# Reading a Two-Helix Interface: A Minibinder on an Mrr Domain

The target is the restriction endonuclease type IV Mrr domain-containing protein from Campylobacterales.

Target sequence: MLFESDVISSVCDFLKNYDFEIVQQLNENQKGDDIIAINKNFKIYIEAKGETSSKKTSNRFGKEFNTSQKKVHVSQALYRAIKMKEENNSLSGIALPETNAHKSLIEPIKKTLNEIGIEVFWVDSYGTVRVENFSKIF

Starting binder, the first reference: DLLREFLRKLAKVLEKFLEEEEKNGDGESSEKDDKLFERVLKEIVKSQREYKKKRKKEKKKKQ

Folding the sequences together gives this model.
């Protein structure tokens, strides 16, 4: 099961393989866009969510988020990604654990995300990244 | 342009959902959260269909 930091780290490693420089990589305690990366042609903003709580001071540390929490997390990531795309006229994306739950949340709006150009980065339990590749740059 | 207008509409739909979820964060709101989220999904899909129609109209005007 993936913490948000695991999702962030995996996506950053993936982006480096596509010649992106990581300008910003936040941990879960920092405010702002989780990942900002640039290459020769593009700047991309990515919002990531994990599937398990990373708060060590919580009795839920290491526990998987429930379905309601995942809906909120996906909505938060989508909101930020859409705002960044609108405000900066940039590439934007969300990064999620590649689980049936997260895929089921995205499936109903997948056509919409493709239409508006919000990328989806899927991170499996091994840290392997798969991209929907709506932008065609991956 | 039409895309930026659509993006702003989607952001508002998501913002409203997140504001409602913040109010419900302390309670047992799983069933309410499911119904609210389902409404958000329906609104997104409806808005996407409207955007496609507007985009098709704009393309025909440019021909």
């Amino acid at each position: 099961m993936l913490f948000e930091s695991d999702v962030i780290s995996s996506v950053c490693d993936f982006l480096k393989n596509y010649d992106f420089e990581i300008v910003q990589q936040l941990n879960e305690n920092q405010k702002g866009d989780d990942i900002i990366a640039i290459n020769k042609n593009f700047k991309i903003y990515i919002e990531a969510k994990g599937e398990t709580s990373s708060k060590k001071t919580s009795n839920r540390f290491g526990k998987e988020f429930n379905t309601s929490q995942k809906k909120v997390h996906v909505s938060q990531a989508l909101y930020r990604a859409i705002k960044m795309k609108e405000e900066n006229n940039s590439l934007s994306g969300i990064a999620l654990p590649e689980t049936n739950a997260h895929k089921s949340l995205i499936e109903p709006i997948k056509k919409t995300l493709n239409e508006i150009g919000i990328e989806v980065f899927w991170v499996d339990s091994y840290g392997t990244v798969r991209v929907e590749n709506f932008s065609k740059i991956f | 342009d039409l895309l930026r207008e659509f993006l702003r509409k989607l952001a508002k739909v998501l913002e409203k959902f997140l504001e409602e979820e913040e109010k419900n964060g302390d309670g047992e709101s799983s069933e309410k959260d499911d119904k609210l989220f389902e409404r958000v999904l329906k609104e997104i899909v409806k808005s996407q269909r409207e955007y496609k129609k507007k985009r098709k109209k704009e393309k025909k005007k440019k021909q």

Structures and outcomes alike were computed, not measured: every effect reported here rests on how favorably a structure prediction model judged the interface.

## 1. S29D and Q48F

Where S29→D and Q48→F were made, this binder's predicted affinity was preserved, and the reference stayed as it was. Binder residue 29, in the loop between the helices, had no steady target contact with either side chain. On helix 2, Q48 had rested on target T112; F48 reached K111, T112 and E115. Meanwhile, binder I44 lost its contact with T112 and Y51 lost E115. The larger aromatic ring probably gained surface at its neighbors' expense.

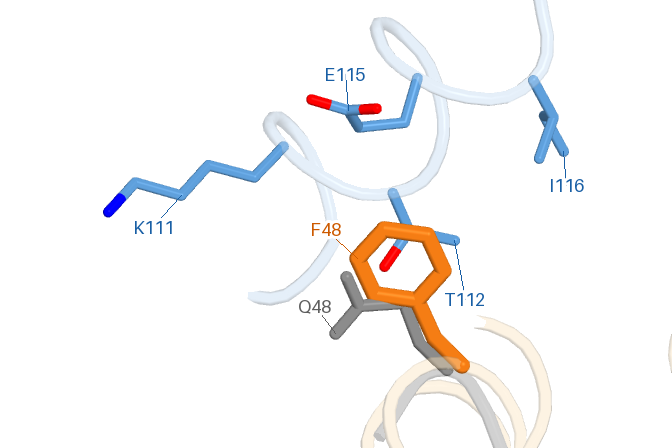
The Q48→F substitution, with the old side chain in gray, the new one in orange and target residues K111, T112, E115 and I116 in blue. Each close-up shows one of several predicted models, with close polar atoms joined by dashes; a bond that most other predictions lack is treated as absent in the text.

## 2. E21M and F37W

It seems that E21→M and F37→W, when placed in the reference, were favorable to predicted binding; both were carried forward into a new reference. On helix 1, E21 had touched target V72, and M21 covered S68 as well. On helix 2, W37 kept the contacts of F37 with K71 and L105. Nearby, binder F17 gained K71, while L18 exchanged Y79 for V72. A plausible reason is that uncharged methionine suits V72 better than glutamate does, though the two substitutions were not tested apart.

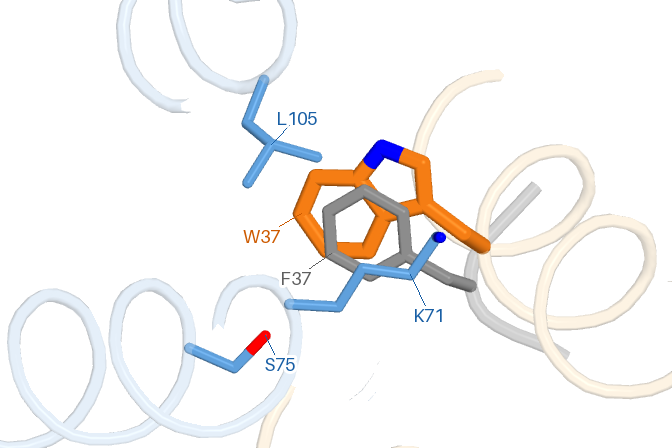
The F37→W substitution beside target residues K71, S75 and L105.

## 3. L3F, R4Q, L7I and I44V

When L3→F, R4→Q, L7→I and I44→V were introduced into the reference, predicted binding to the target held steady, and none was kept. On helix 1, F3 still met target I116 and added K85. Q4 lost the hydrogen bond of R4 to the backbone of E86 and nearly all its contact there. I7 kept K85, E86 and I116 but gave up I82. On helix 2, V44 still covered I109 and T112, and binder Q48 gained hydrogen bonds to the backbones of K111 and T112. Three of the four swaps kept a hydrophobic side chain, which may be why so little changed.

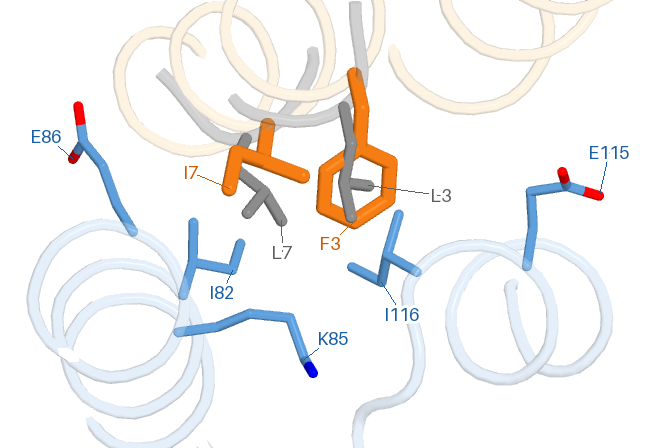
The L3→F and L7→I substitutions beside target residues I82, K85, E86, E115 and I116.

## 4. S29P and L41Q

The predicted binding outcome for S29→P and L41→Q, with the reference as the point of comparison, was a wash, and the reference was unchanged. In the loop, P29 found target N66, where S29 had met nothing steadily. On helix 2, L41 had touched P108; Q41 held that contact and added I109. Binder Q48 also gained a hydrogen bond to the backbone of K111. These added contacts brought no predicted benefit, and the model gives no clear reason.

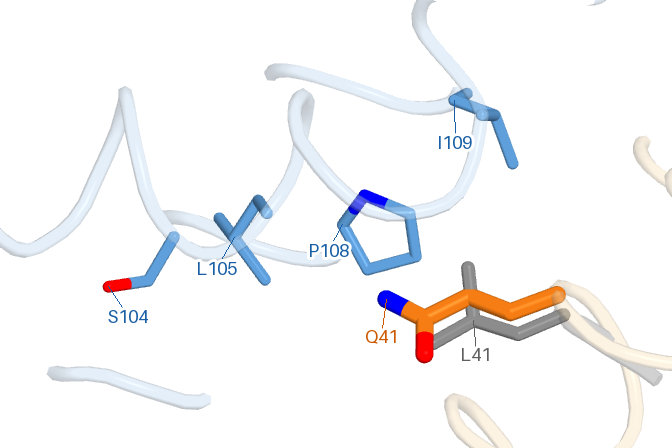
The L41→Q substitution beside target residues S104, L105, P108 and I109.

## 5. E15Q, K32E, D33G and K61A

Tagged E15→Q, K32→E, D33→G and K61→A, the binder was predicted to bind the target as before, so the reference stood. On helix 1, Q15 kept the contact of E15 with target Y79. On helix 2, positions 32 and 61 had no steady contact before or after. The real change was at 33: D33 had hydrogen-bonded to S68 and rested against it, whereas G33 only grazed K71. That hydrogen bond may therefore have contributed little in this reference, unless another substitution compensated for its loss.

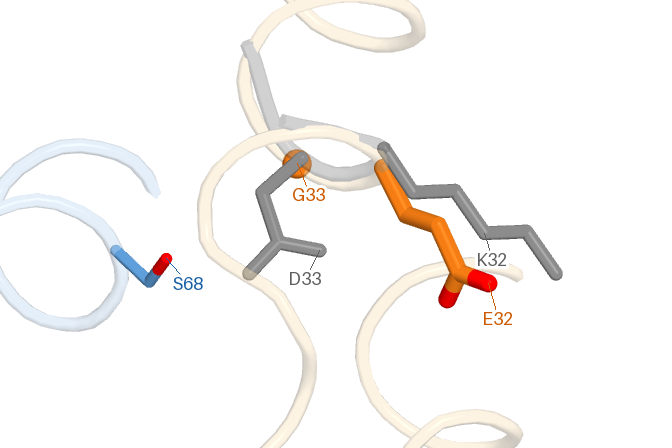
The K32→E and D33→G substitutions beside target residue S68.

## 6. L10E, L14I, F17V and Y51V

Once the L10→E, L14→I, F17→V and Y51→V variant was adopted, the binder was predicted to bind the target much more loosely, and the reference was retained. In that reference, helix 1 placed L10 on target I82 and I116, L14 on S75, L78 and Y79, and F17 on K71 and S75; Y51 on helix 2 met E115. The variant had no reliable predicted placement, so its new contacts cannot be described. A charged glutamate replacing L10 beside two isoleucines is a likely contributor, but the four were not separated.

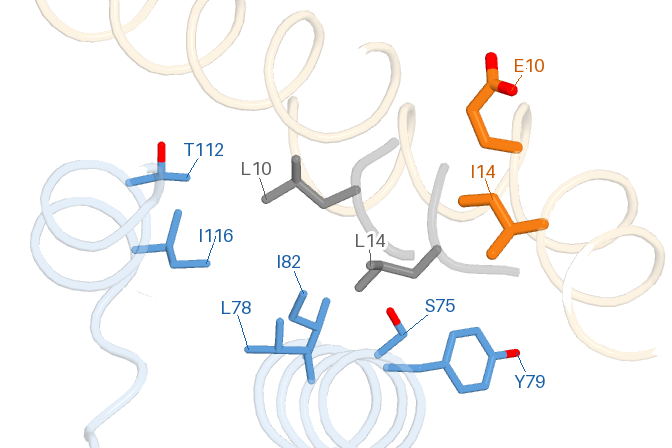
The L10→E and L14→I substitutions, laid onto the earlier design's pose, beside target residues S75, L78, Y79, I82, T112 and I116.

## 7. L3E, D34N, I44R and Y51A

Where L3→E, D34→N, I44→R and Y51→A were made, this binder's predicted affinity fell steeply, and the reference did not change. L3 on helix 1 had covered target I116. On helix 2, D34 had formed a salt bridge with K71, I44 had lain against I109 and T112, and Y51 had touched E115. No dependable arrangement was predicted for the variant. Charged side chains in place of L3 and I44 probably fit poorly beside isoleucines; neutral N34 also could not keep the salt bridge.

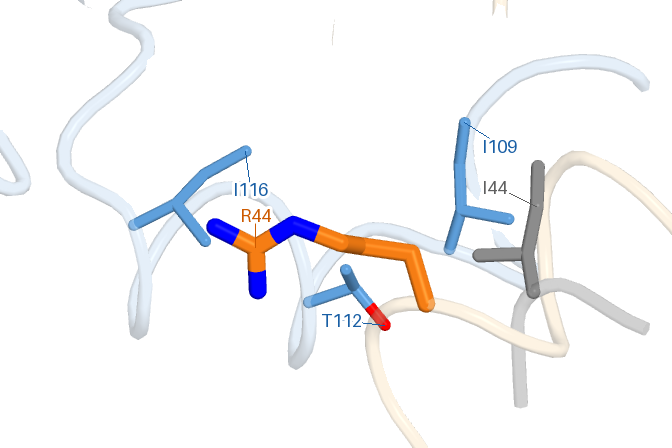
The I44→R substitution, laid onto the earlier design's pose, beside target residues I109, T112 and I116.

## 8. L10V, A11F, L14G and W37S

It seems that L10→V, A11→F, L14→G and W37→S, when placed in the reference, were strongly unfavorable to predicted binding, and none was carried forward. On helix 1, L10 had met target I82 and I116, A11 had met Y79, and L14 had met S75, L78 and Y79. W37 on helix 2 had covered K71 and L105. The variant's pose was too uncertain to read. Losing large hydrophobic side chains at 14 and 37 is a reasonable suspect, though the shares are unknown.

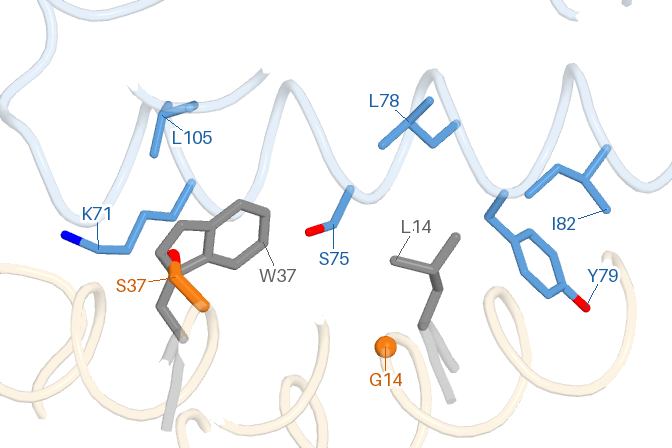
The L14→G and W37→S substitutions, laid onto the earlier design's pose, beside target residues K71, S75, L78, Y79, I82 and L105.

## 9. K12R, L18Q, D26T and S29P

When K12→R, L18→Q, D26→T and S29→P were introduced into the reference, predicted binding to the target improved, and all four became part of a new reference. On helix 1, residue 12 made no steady contact either way. L18 had touched target V72, S75 and Q76; Q18 gave up V72 but formed hydrogen bonds to the side chain and backbone of S75. In the loop, T26 rested on S68 and its backbone hydrogen-bonded to N66, which P29 also touched. The backbone of binder L14 gained a hydrogen bond to S75, while L10 lost I116. Polar glutamine probably suits S75 better than leucine did, but the gain belongs to the set.

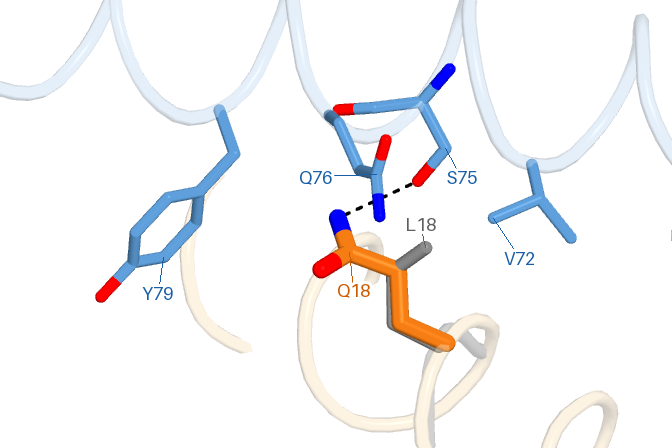
The L18→Q substitution beside target residues V72, S75, Q76 and Y79.

## 10. L7F and A11V

The predicted binding outcome for L7→F and A11→V, with the reference as the point of comparison, was a heavy loss, leaving the reference in place. Both substitutions lie on helix 1. F7 kept all the contacts of L7, with target I82, K85, E86 and I116, and V11 added I82 to Y79. Elsewhere, however, binder L3 lost I116, R8 lost its close contact with E86, and the T26 backbone lost its hydrogen bond to N66. The added bulk may have disturbed a close fit.

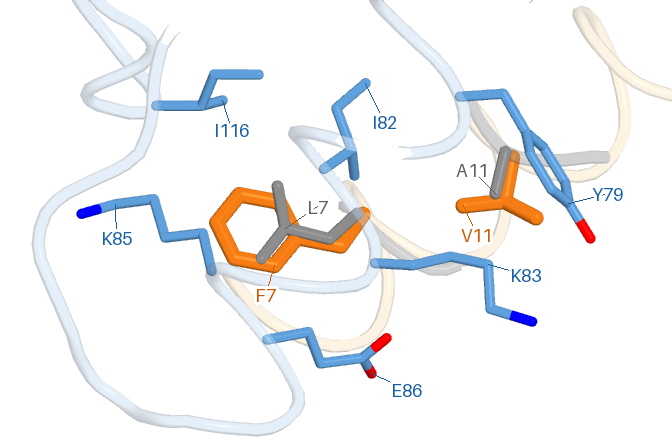
The L7→F and A11→V substitutions beside target residues Y79, I82, K83, K85, E86 and I116.

## 11. D33Q and W37Y

Tagged D33→Q and W37→Y, the binder was predicted to bind the target less readily, so the reference remained. Both positions are on helix 2. Q33 kept the hydrogen bond to target S68 but not the closer contact around it. Y37 still covered K71 and L105, and added a hydrogen bond to the backbone of L105. In the loop, binder T26 lost its contacts with N66 and S68. Tyrosine's smaller aromatic surface may matter, but the contacts do not settle which substitution was responsible.

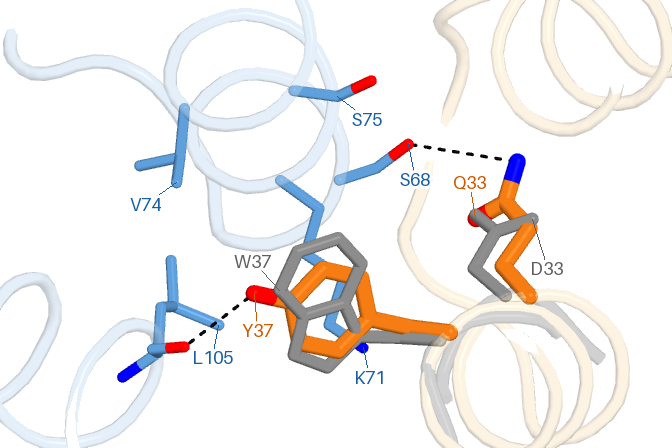
The D33→Q and W37→Y substitutions beside target residues S68, K71, V74, S75 and L105.

## 12. L3P and D33Y

Once the L3→P and D33→Y variant was adopted, the binder was predicted to bind the target far more loosely, and the reference was kept. On helix 1, P3 lost the contact of L3 with target I116. On helix 2, Y33 lost the hydrogen bond to S68 and only brushed S68 and K71. Binder L10 exchanged I82 for I116, F6 lost T112, and the T26 backbone lost its bond to N66. Lost hydrophobic contact at position 3 probably contributed; how much is unresolved.

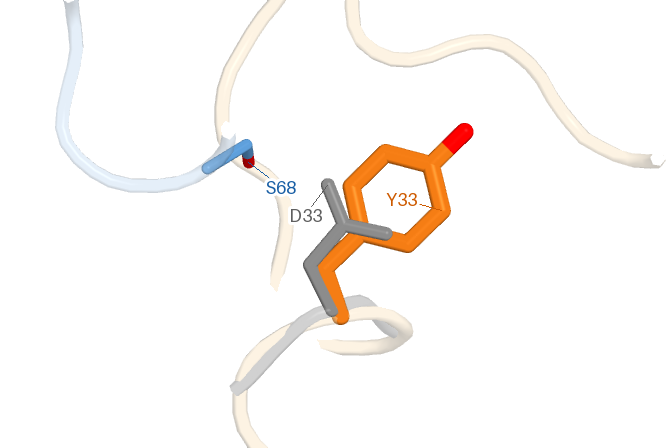
The D33→Y substitution beside target residue S68.

## 13. L14R, M21Q, D33E and I44M

Where L14→R, M21→Q, D33→E and I44→M were made, this binder's predicted affinity dropped sharply, and nothing was carried forward. In the reference, helix 1 set L14 against target S75, L78 and Y79, and M21 against S68 and V72. On helix 2, D33 hydrogen-bonded to S68 and I44 covered I109 and T112. The variant's contacts could not be predicted with confidence. Arginine's charge is probably unwelcome where L14 had met L78 and Y79, but the other three changes confound the result.

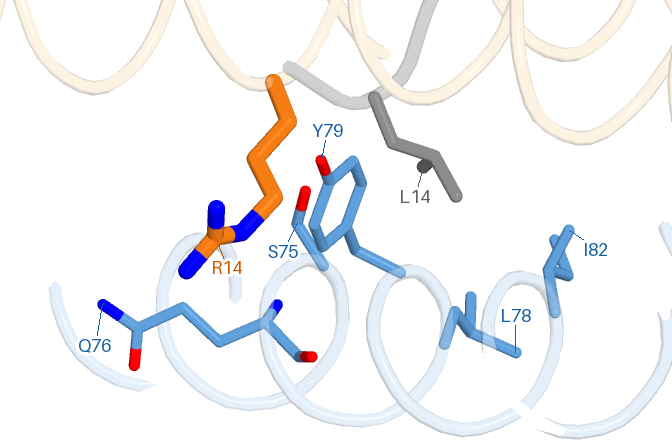
The L14→R substitution, laid onto the earlier design's pose, beside target residues S75, Q76, L78, Y79 and I82.

## 14. R4K, A11E, M21L and W37M

It seems that R4→K, A11→E, M21→L and W37→M, when placed in the reference, were severely unfavorable to predicted binding; the reference stood. On helix 1, K4 nearly lost target E86, L21 kept V72 but not S68, and E11 still touched Y79 while bringing its negative charge close to E86. On helix 2, M37 kept K71 but lost L105. Binder L7 also lost K85 and E86. Repulsion between E11 and E86 is a likely part of the cost, though not a proven one.

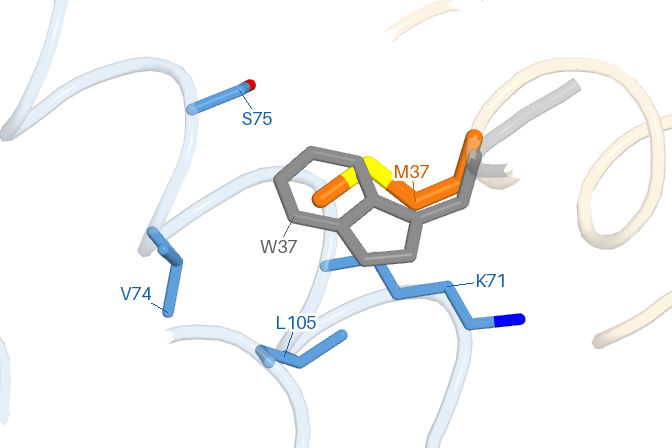
The W37→M substitution beside target residues K71, V74, S75 and L105.

## 15. A11Y, L14M, L41N and V45I

When A11→Y, L14→M, L41→N and V45→I were introduced into the reference, predicted binding to the target declined greatly, and the reference was unchanged. On helix 1, Y11 touched target Y79, I82, K83 and E86 and hydrogen-bonded to E87, far more than A11 had managed. M14 gained I82 but lost S75, including the backbone hydrogen bond. On helix 2, N41 had only marginal contact with P108 and I109, and residue 45 stayed marginal. Binder L7 lost I82 and I116, and F17 lost K71. Bulky tyrosine may have displaced its neighbors.

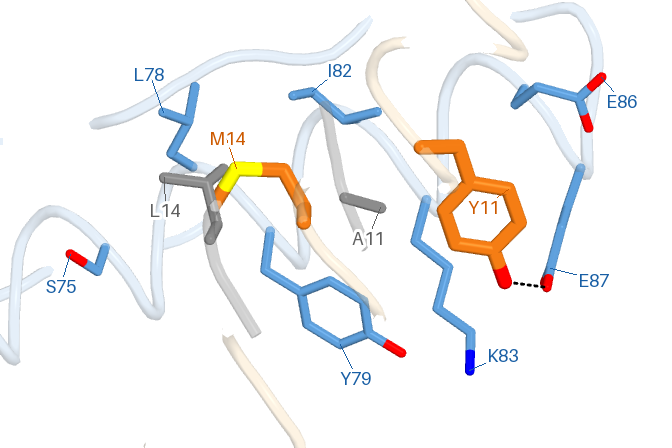
The A11→Y and L14→M substitutions beside target residues S75, L78, Y79, I82, K83, E86 and E87.

## 16. L14S, E15F, S30N and R55V

The predicted binding outcome for L14→S, E15→F, S30→N and R55→V, with the reference as the point of comparison, was a severe loss, and none was adopted. On helix 1, L14 had covered target S75, L78 and Y79, and E15 had touched Y79. S30, in the loop, had only skirted S68, and R55 on helix 2 had formed a salt bridge with E115. No trustworthy pose emerged for the variant. Small, polar serine probably could not replace the hydrophobic surface of L14, and V55 could not keep the salt bridge.

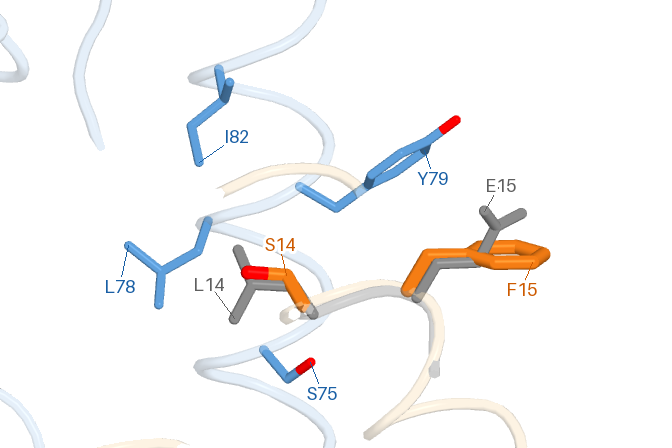
The L14→S and E15→F substitutions beside target residues S75, L78, Y79 and I82.

## The best design

The best predicted design was the variant from section 9. It carries E21→M, F37→W, K12→R, L18→Q, D26→T and S29→P, and is predicted to bind better than the starting binder.

Final binder: DLLREFLRKLARVLEKFQEEMEKNGTGEPSEKDDKLWERVLKEIVKSQREYKKKRKKEKKKKQ

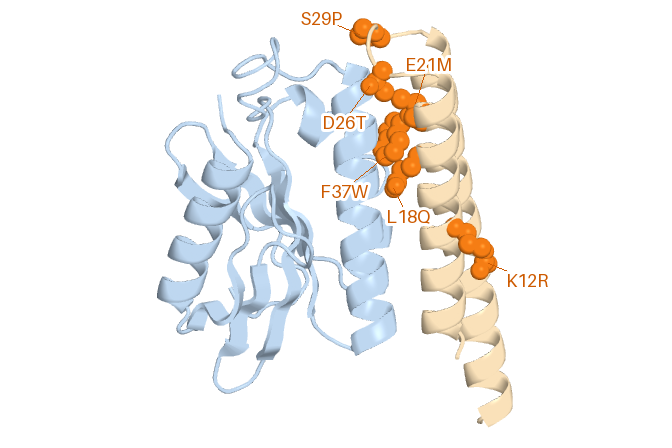
The whole final complex, with the target in pale blue, the binder in pale orange and the side chains that differ from the start as orange spheres.

## What this target wants from a binder

The predictions favor a hydrophobic stripe along helix 1, with L3, L7, L10 and L14 facing target residues from L78 and Y79 through I82 to I116. Leucine at 14 looks the most demanding: isoleucine, glycine, arginine, methionine and serine all appeared in heavily losing variants, though always in company. Position 3 accepted phenylalanine and position 7 isoleucine, each within a neutral set. Position 11 is best left as small alanine, since valine, phenylalanine, tyrosine and glutamate all accompanied large losses.

On helix 2, position 37 favors tryptophan against K71 and L105; serine, tyrosine and methionine all featured in losses. Position 44 wants a hydrophobic side chain against I109 and T112. Valine was tolerated there, while arginine and methionine came with large losses. Around S68, N66 and S75, the favored set combines M21, Q18, T26 and P29, whose separate contributions remain unknown.

Charge is best matched at the rim: R8 to E86, D34 to K71 and R55 to E115. R8 was never varied, and the other two were changed only in mixed sets. The predictions advise against placing charge in the hydrophobic stripe, adding bulk at position 11, or counting contacts as if each were a gain.